Design review of a nanobody against a Prevotellaceae lipoprotein

A glutamate on one strand of the target, a lipoprotein from Prevotellaceae, was the most distinctive residue of this site, because the starting nanobody reached it from both CDR1 and CDR3. Around it lay hydrophobic strand residues and loops bearing aspartates.

Target sequence: MKKLLMILTCCMTLALTACHQDNDDYITLATIQLDGGSDVTIERVQAMAHITNLNTKHVVSTADFTGDQVQIELLRGAYQVSIEGVLSYTDQTGNKHIRSFRAVSDYVELVGTGTSKATINIIYLD

Starting nanobody (VHH): QVQLQESGGGLVQPGGSLRLSCAASGRTFNLFTMGWFRQAPGKGREFVASINRKGSSTDYTDSVKGRFTISRDNAKNTMYLQMNNLKPEDTATYYCARLRLGSTVRRPDNYIHWGQGTQVTVSS

Co-folded model of the target and the binder:
Amino acid sequence: MKKLLMILTCCMTLALTACHQDNDDYITLATIQLDGGSDVTIERVQAMAHITNLNTKHVVSTADFTGDQVQIELLRGAYQVSIEGVLSYTDQTGNKHIRSFRAVSDYVELVGTGTSKATINIIYLD
Amino acid sequence: QVQLQESGGGLVQPGGSLRLSCAASGRTFNLFTMGWFRQAPGKGREFVASINRKGSSTDYTDSVKGRFTISRDNAKNTMYLQMNNLKPEDTATYYCARLRLGSTVRRPDNYIHWGQGTQVTVSS
């Protein structure tokens, strides 16, 4: 009885120590970037992003774009991303444009340890 | 419960340097992005810098780029802000905080577990 209890206690202690090694792999700092094409320099985005975890179905929403991207701390996983709003850009001849747009991906993997990046193509609505 | 404590502030002349520390109690420091913010009297908290959990990605507000360096030592549960070439406009109370999951890096409302702050004063 006492020897079996000591063995169980030791094994539980070792298991608790080992659990610390796995905490680093659950979180990613994700960059979600809009792609307007090779000749487009996106300058401002006024849009709402809806970022849905495909496993948990939890949705986070943000409008906090910096330039053509948003940087957001997420669980590592697979996501649906839906972005809609207005952006401005400069074309290859230096002319400025303001356009309504949508960018949607039904499946992106944000699974990098530390950081992850997804690029989503723009569809103009006007 | 996680607690953060800033230290290393002080009075320096323009052009001087300080190194701020943010010591964390508890085990969640290594899991999340951390940030430095500053607040001058009568103003809101301003984003200064952030660093991801591995220390491999950093972000800075434009006014401190090239002068401030954020770093972290996860073995010591401590984050640092090296501040060089300090200017009078850097005078503020500096706070560290942890980014909430599902949140973007630059907004103070997205951060929790704020420390009590450390004063930095840059004056001739």

All structures here were predicted, and the binding outcomes were computed from their interfaces rather than measured. Residues are numbered sequentially along each chain, with no antibody numbering scheme.

In the starting model, that glutamate, target E73, formed hydrogen bonds with binder T33 and paired backbone to backbone with binder G102 and S103. The rest of the CDR3 contacts ran along the same strand and out to target D64, while CDR2 lay against target D24, I27, L29, T113 and G114. Each round applied one or more mutations to the reference, meaning the best design up to that point.

Round 1. The R107K variant's predicted affinity for the target was maintained. Binder R107, in CDR3, had rested against target D64 and formed a salt bridge with it, and lysine did both as well. Binder T104 also picked up a contact with target Q71. Either positive side chain appeared able to serve this aspartate, and with nothing gained, the starting design remained the reference.

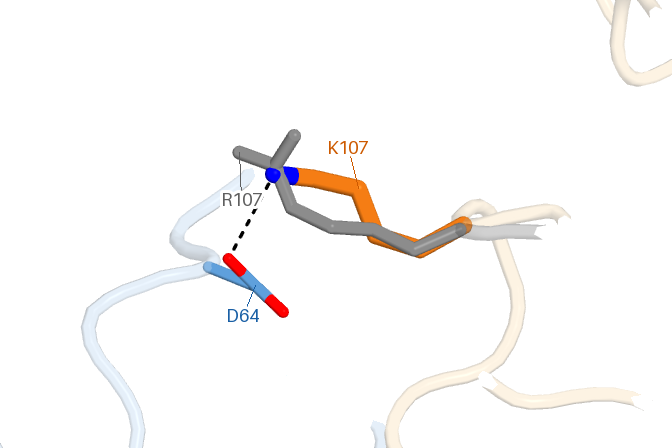
R107K beside target D64, with the old side chain in gray, the new one in orange and the target residue in blue. In every panel, a dashed line is a polar contact in that particular model; the text follows the consensus of the predictions, so the two can differ.

Round 2. The L101R variant was one to drop, as it was predicted to bind the target far worse. Binder L101, in CDR3, had nestled against target E73, L74 and L75, whereas the arginine variant could not be placed on the target with confidence. The nearby glutamate might have seemed to invite a positive charge, but the two leucines made this a largely nonpolar spot, where burying a guanidinium group was probably costly.

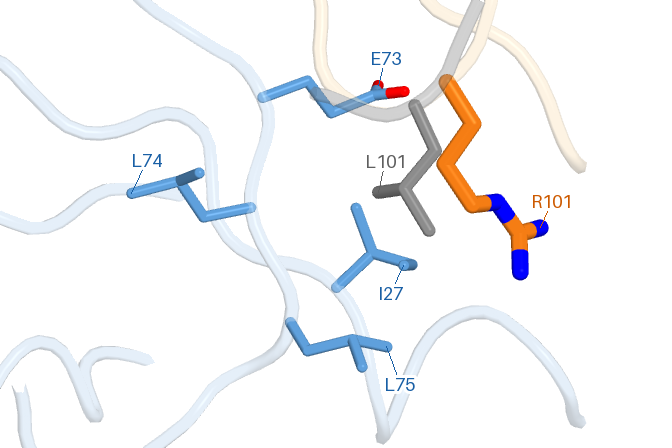
L101R shown with target I27, E73, L74 and L75.

Round 3. The K54N+G102K variant was predicted to bind the target much worse. In the reference, K54 of CDR2 had hydrogen-bonded to target T113 and lain against T113 and G114, while G102 of CDR3 had paired with the backbone of target E73. No reliable binding arrangement emerged for the variant. A long side chain in place of glycine may have crowded the backbone pairing, but the round could not separate that from the change in CDR2. Neither mutation was kept.

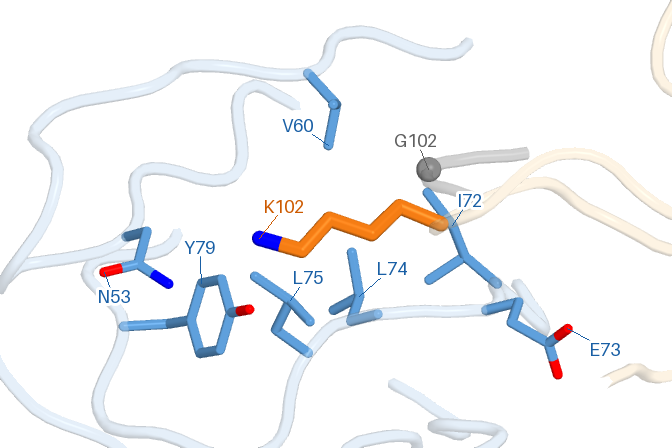
G102K, with the variant laid onto the earlier design's pose, among target N53, V60, I72, E73, L74, L75 and Y79.

Round 4. The L31R+K54L variant's predicted affinity for the target increased. In CDR1, L31 had touched target N23, and the arginine instead lay against target D24 and formed a salt bridge with it. In CDR2, leucine gave up the lysine's hydrogen bond to target T113 but stayed in contact with T113 and G114. Binder R53 lost its packing against target D24. A positive charge plausibly suited the acidic loop, and leucine may have stood in for the aliphatic part of lysine, though neither mutation was tested alone. Both were carried forward in the new reference.

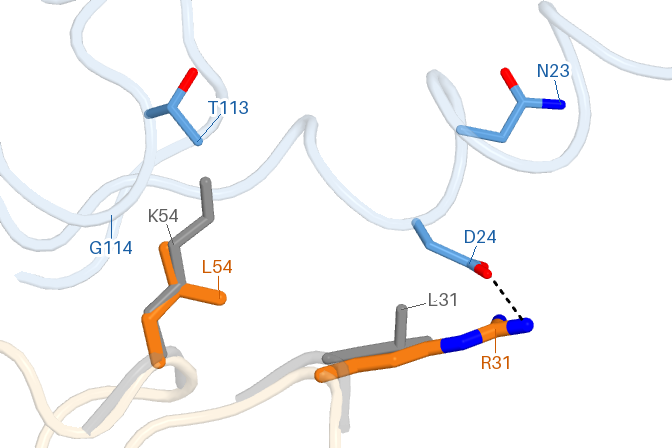
L31R+K54L shown with target N23, D24, T113 and G114.

Round 5. The V105K variant was a drop, with far weaker predicted binding. Binder V105, in CDR3, had sat against target L29 and Q71 and shared a backbone hydrogen bond with Q71. With lysine there, the model gave no trustworthy complex. A likely reading was that a flexible, charged residue was a poor substitute for a nonpolar, beta-branched one, which favors the extended backbone needed for strand pairing.

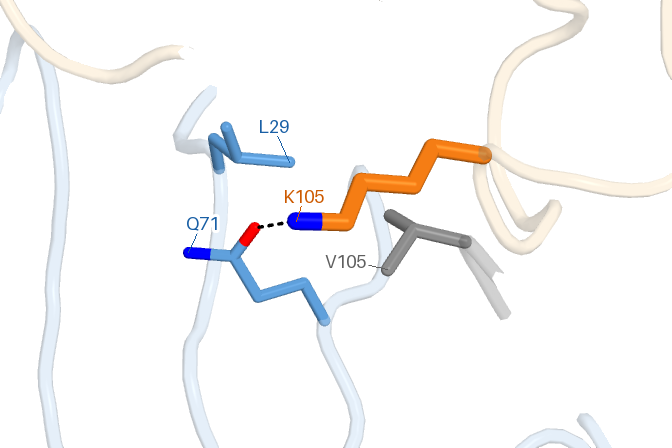
V105K shown with target L29 and Q71.

Round 6. The L99K variant was computed to bind the target far worse. Binder L99, near the start of CDR3, had leaned on target E73. Lysine could in principle have formed a salt bridge there, but the variant's position on the target was too uncertain to show one. The leucine may have helped to support the loop or shelter the hydrogen bonds around the glutamate, and it stayed in the reference.

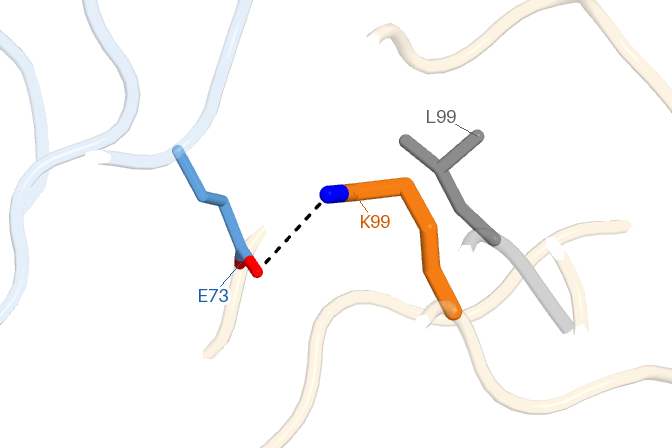
L99K shown with target E73.

Round 7. The R53T+L54S variant's predicted affinity for the target decreased sharply. Binder R53 had hydrogen-bonded to the backbone of target D24 and I27 and rested against D25, whereas threonine only grazed target E73 and G114. Binder L54 had covered target T113 and G114, and serine found no consistent partner. Shortening both CDR2 side chains seemed to leave them out of reach of their former partners, although the share of each was unknown. The pair was discarded.

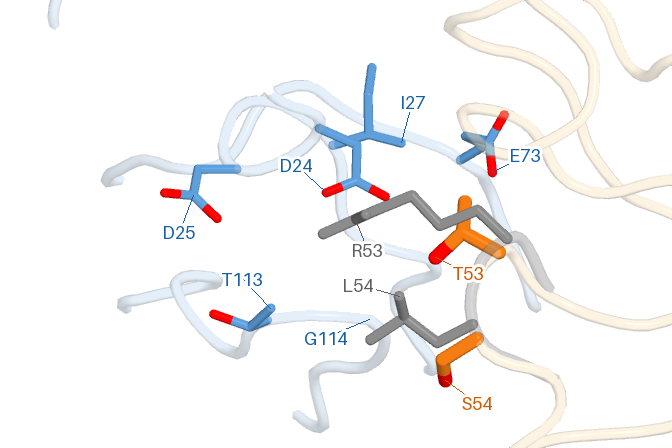
R53T+L54S shown with target D24, D25, I27, E73, T113 and G114.

Round 8. The L99F+S103Y variant was dropped, since it was expected to bind the target much worse. Both CDR3 residues had engaged target E73, L99 by packing and S103 through a backbone hydrogen bond. The variant had no dependable bound model. Two aromatic rings may have been too bulky where the chains ran so close together, but either one could have caused the loss.

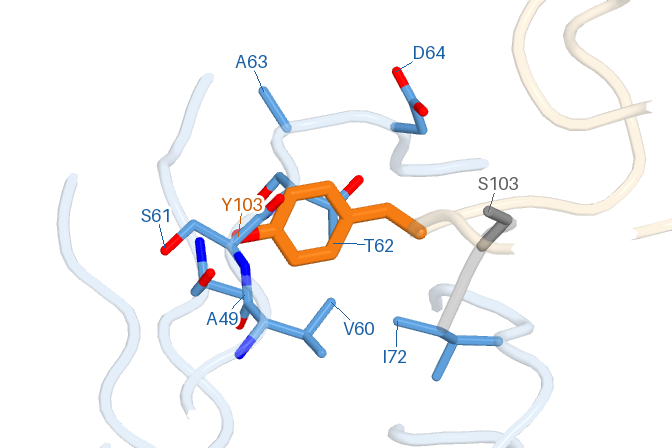
S103Y, with the variant laid onto the earlier design's pose, among target A49, V60, S61, T62, A63, D64 and I72.

Round 9. The L101F variant was predicted to bind the target far worse. Phenylalanine touched the same target residues as the reference leucine, namely I27, E73, L74 and L75. Elsewhere, binder T33 lost its backbone hydrogen bond to target E73 and binder L54 lost contact with target G114, while binder R106 gained contact with target T66. The larger ring may have shifted the nanobody enough to loosen the other loops. Taken with L101R, this suggested that the position needed leucine's size and shape as well as its nonpolar character, and leucine was retained.

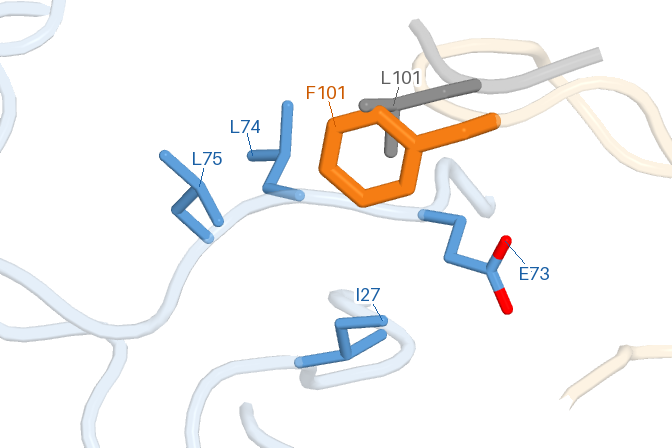
L101F shown with target I27, E73, L74 and L75.

Round 10. The R107Y variant's computed affinity for the target decreased. Tyrosine still lay against target D64, but the salt bridge that arginine had made was gone. Because lysine had preserved both the bridge and the predicted affinity in round 1, positive charge appeared to be the useful feature at this CDR3 position. The reference kept R107.

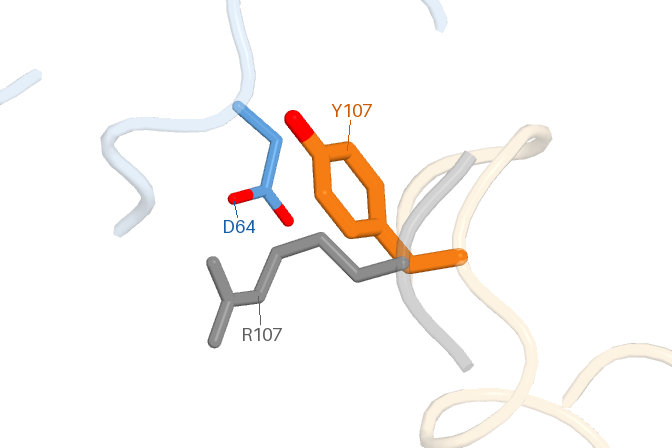
R107Y shown with target D64.

Round 11. The G102L variant was a drop, modelled as binding the target far worse. Binder G102 had made a backbone hydrogen bond with target E73, and the leucine variant could not be positioned reliably. This round isolated the glycine, as round 3 had not. A charged and a nonpolar replacement had now each accompanied a large loss, so there was probably little room for a side chain, or the loop needed a backbone shape that glycine adopts most easily.

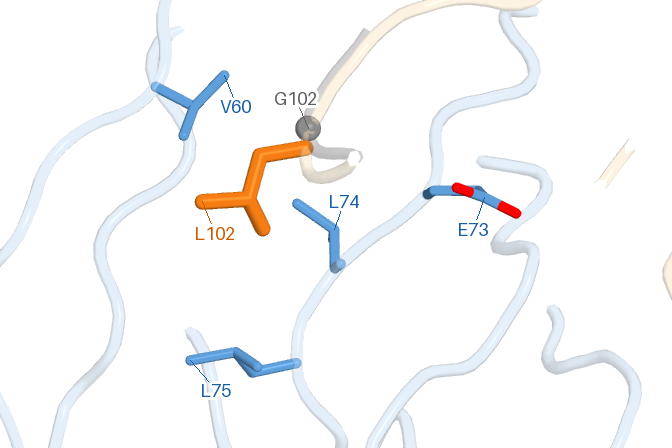
G102L shown with target V60, E73, L74 and L75.

Round 12. The T104N variant was expected to bind the target much worse. Binder T104, in CDR3, had been tucked among target T62, D64, V70, Q71 and I72, with a hydrogen bond to D64. The asparagine variant yielded no convincing complex and was set aside. Asparagine can also form hydrogen bonds, so polarity alone seemed insufficient. Threonine's compact branch may have mattered because it offered a hydroxyl to the aspartate and a methyl group to the nonpolar neighbors.

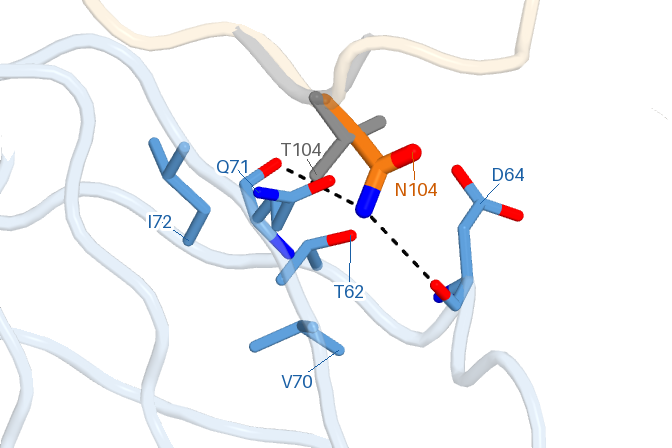
T104N shown with target T62, D64, V70, Q71 and I72.

Round 13. The V105I variant's predicted affinity for the target increased. Isoleucine preserved valine's backbone hydrogen bond and packing with target Q71, but the contact with target L29 was no longer seen, so the contacts did not explain the gain. Unlike the lysine of round 5, isoleucine remained nonpolar and beta-branched, which may have suited the strand pairing. V105I joined L31R+K54L in the reference.

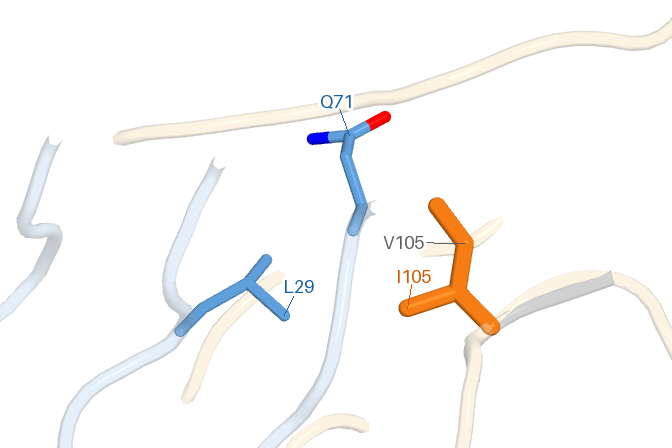
V105I shown with target L29 and Q71.

Round 14. The F32Q+T33M variant was one to drop, with weaker predicted binding. In CDR1, F32 had rested on target I27, while glutamine only brushed I27 and E73. Methionine at binder position 33 retained the backbone hydrogen bond to target E73 and reached target L29, but lost the additional hydrogen bond that threonine had made to E73. The new contact apparently did not make up for the lost packing and polar bonding, though the two mutations were not separated.

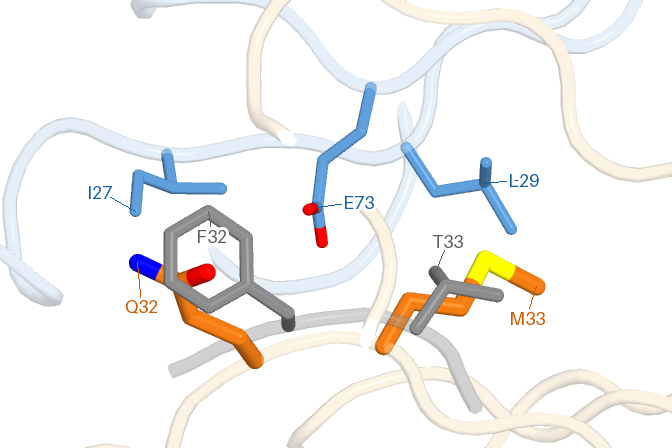
F32Q+T33M shown with target I27, L29 and E73.

Round 15. The I105G variant was predicted to bind the target far worse. Binder I105 had lain against target Q71 and paired with its backbone, and with glycine no bound arrangement could be trusted. Glycine can make the same backbone bond in principle, so the loss more likely came from missing packing and a floppier CDR3. Of the four residues seen here, only the beta-branched valine and isoleucine supported a confident interface, and isoleucine stayed.

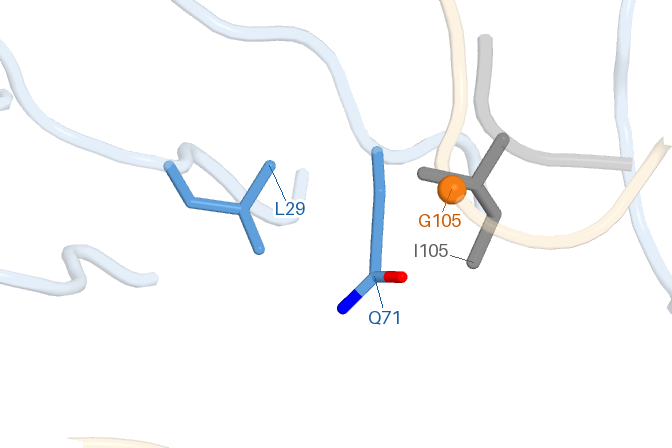
I105G shown with target L29 and Q71.

The best design overall was L31R+K54L+V105I, which was predicted to bind far better than the starting nanobody and had a confidently modelled interface.

Final sequence: QVQLQESGGGLVQPGGSLRLSCAASGRTFNRFTMGWFRQAPGKGREFVASINRLGSSTDYTDSVKGRFTISRDNAKNTMYLQMNNLKPEDTATYYCARLRLGSTIRRPDNYIHWGQGTQVTVSS

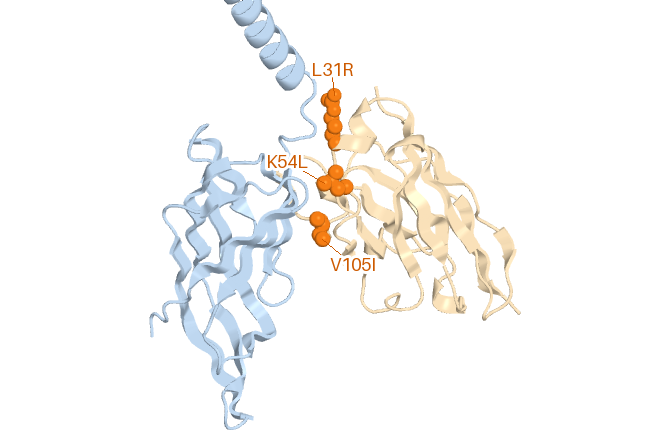
The whole final complex, with the target in pale blue, the binder in pale orange and the side chains of L31R+K54L+V105I as orange spheres.

The predictions favored a CDR3 that paired closely with the target strand from Q71 to L75. On the binder, that meant leucines at 99 and 101, glycine at 102, backbone pairing through S103, threonine at 104 and a nonpolar, beta-branched residue at 105, preferably isoleucine. Binder F32 and T33 completed this core against target I27 and E73. Positive charge was favored toward the acidic loops: arginine or lysine at binder 107 served target D64, and in the final model binder R31 bridged to target D22 and D24, and binder R53 to target D25. Binder L54 covered target T113 and G114, though its benefit was seen only together with R31. The predictions argued against putting charge or extra bulk into the CDR3 stretch beside target E73, replacing the branched side chains at binder 104 and 105 with asparagine, lysine or glycine as tried here, removing the charge at 107, or shortening 53 and 54 together.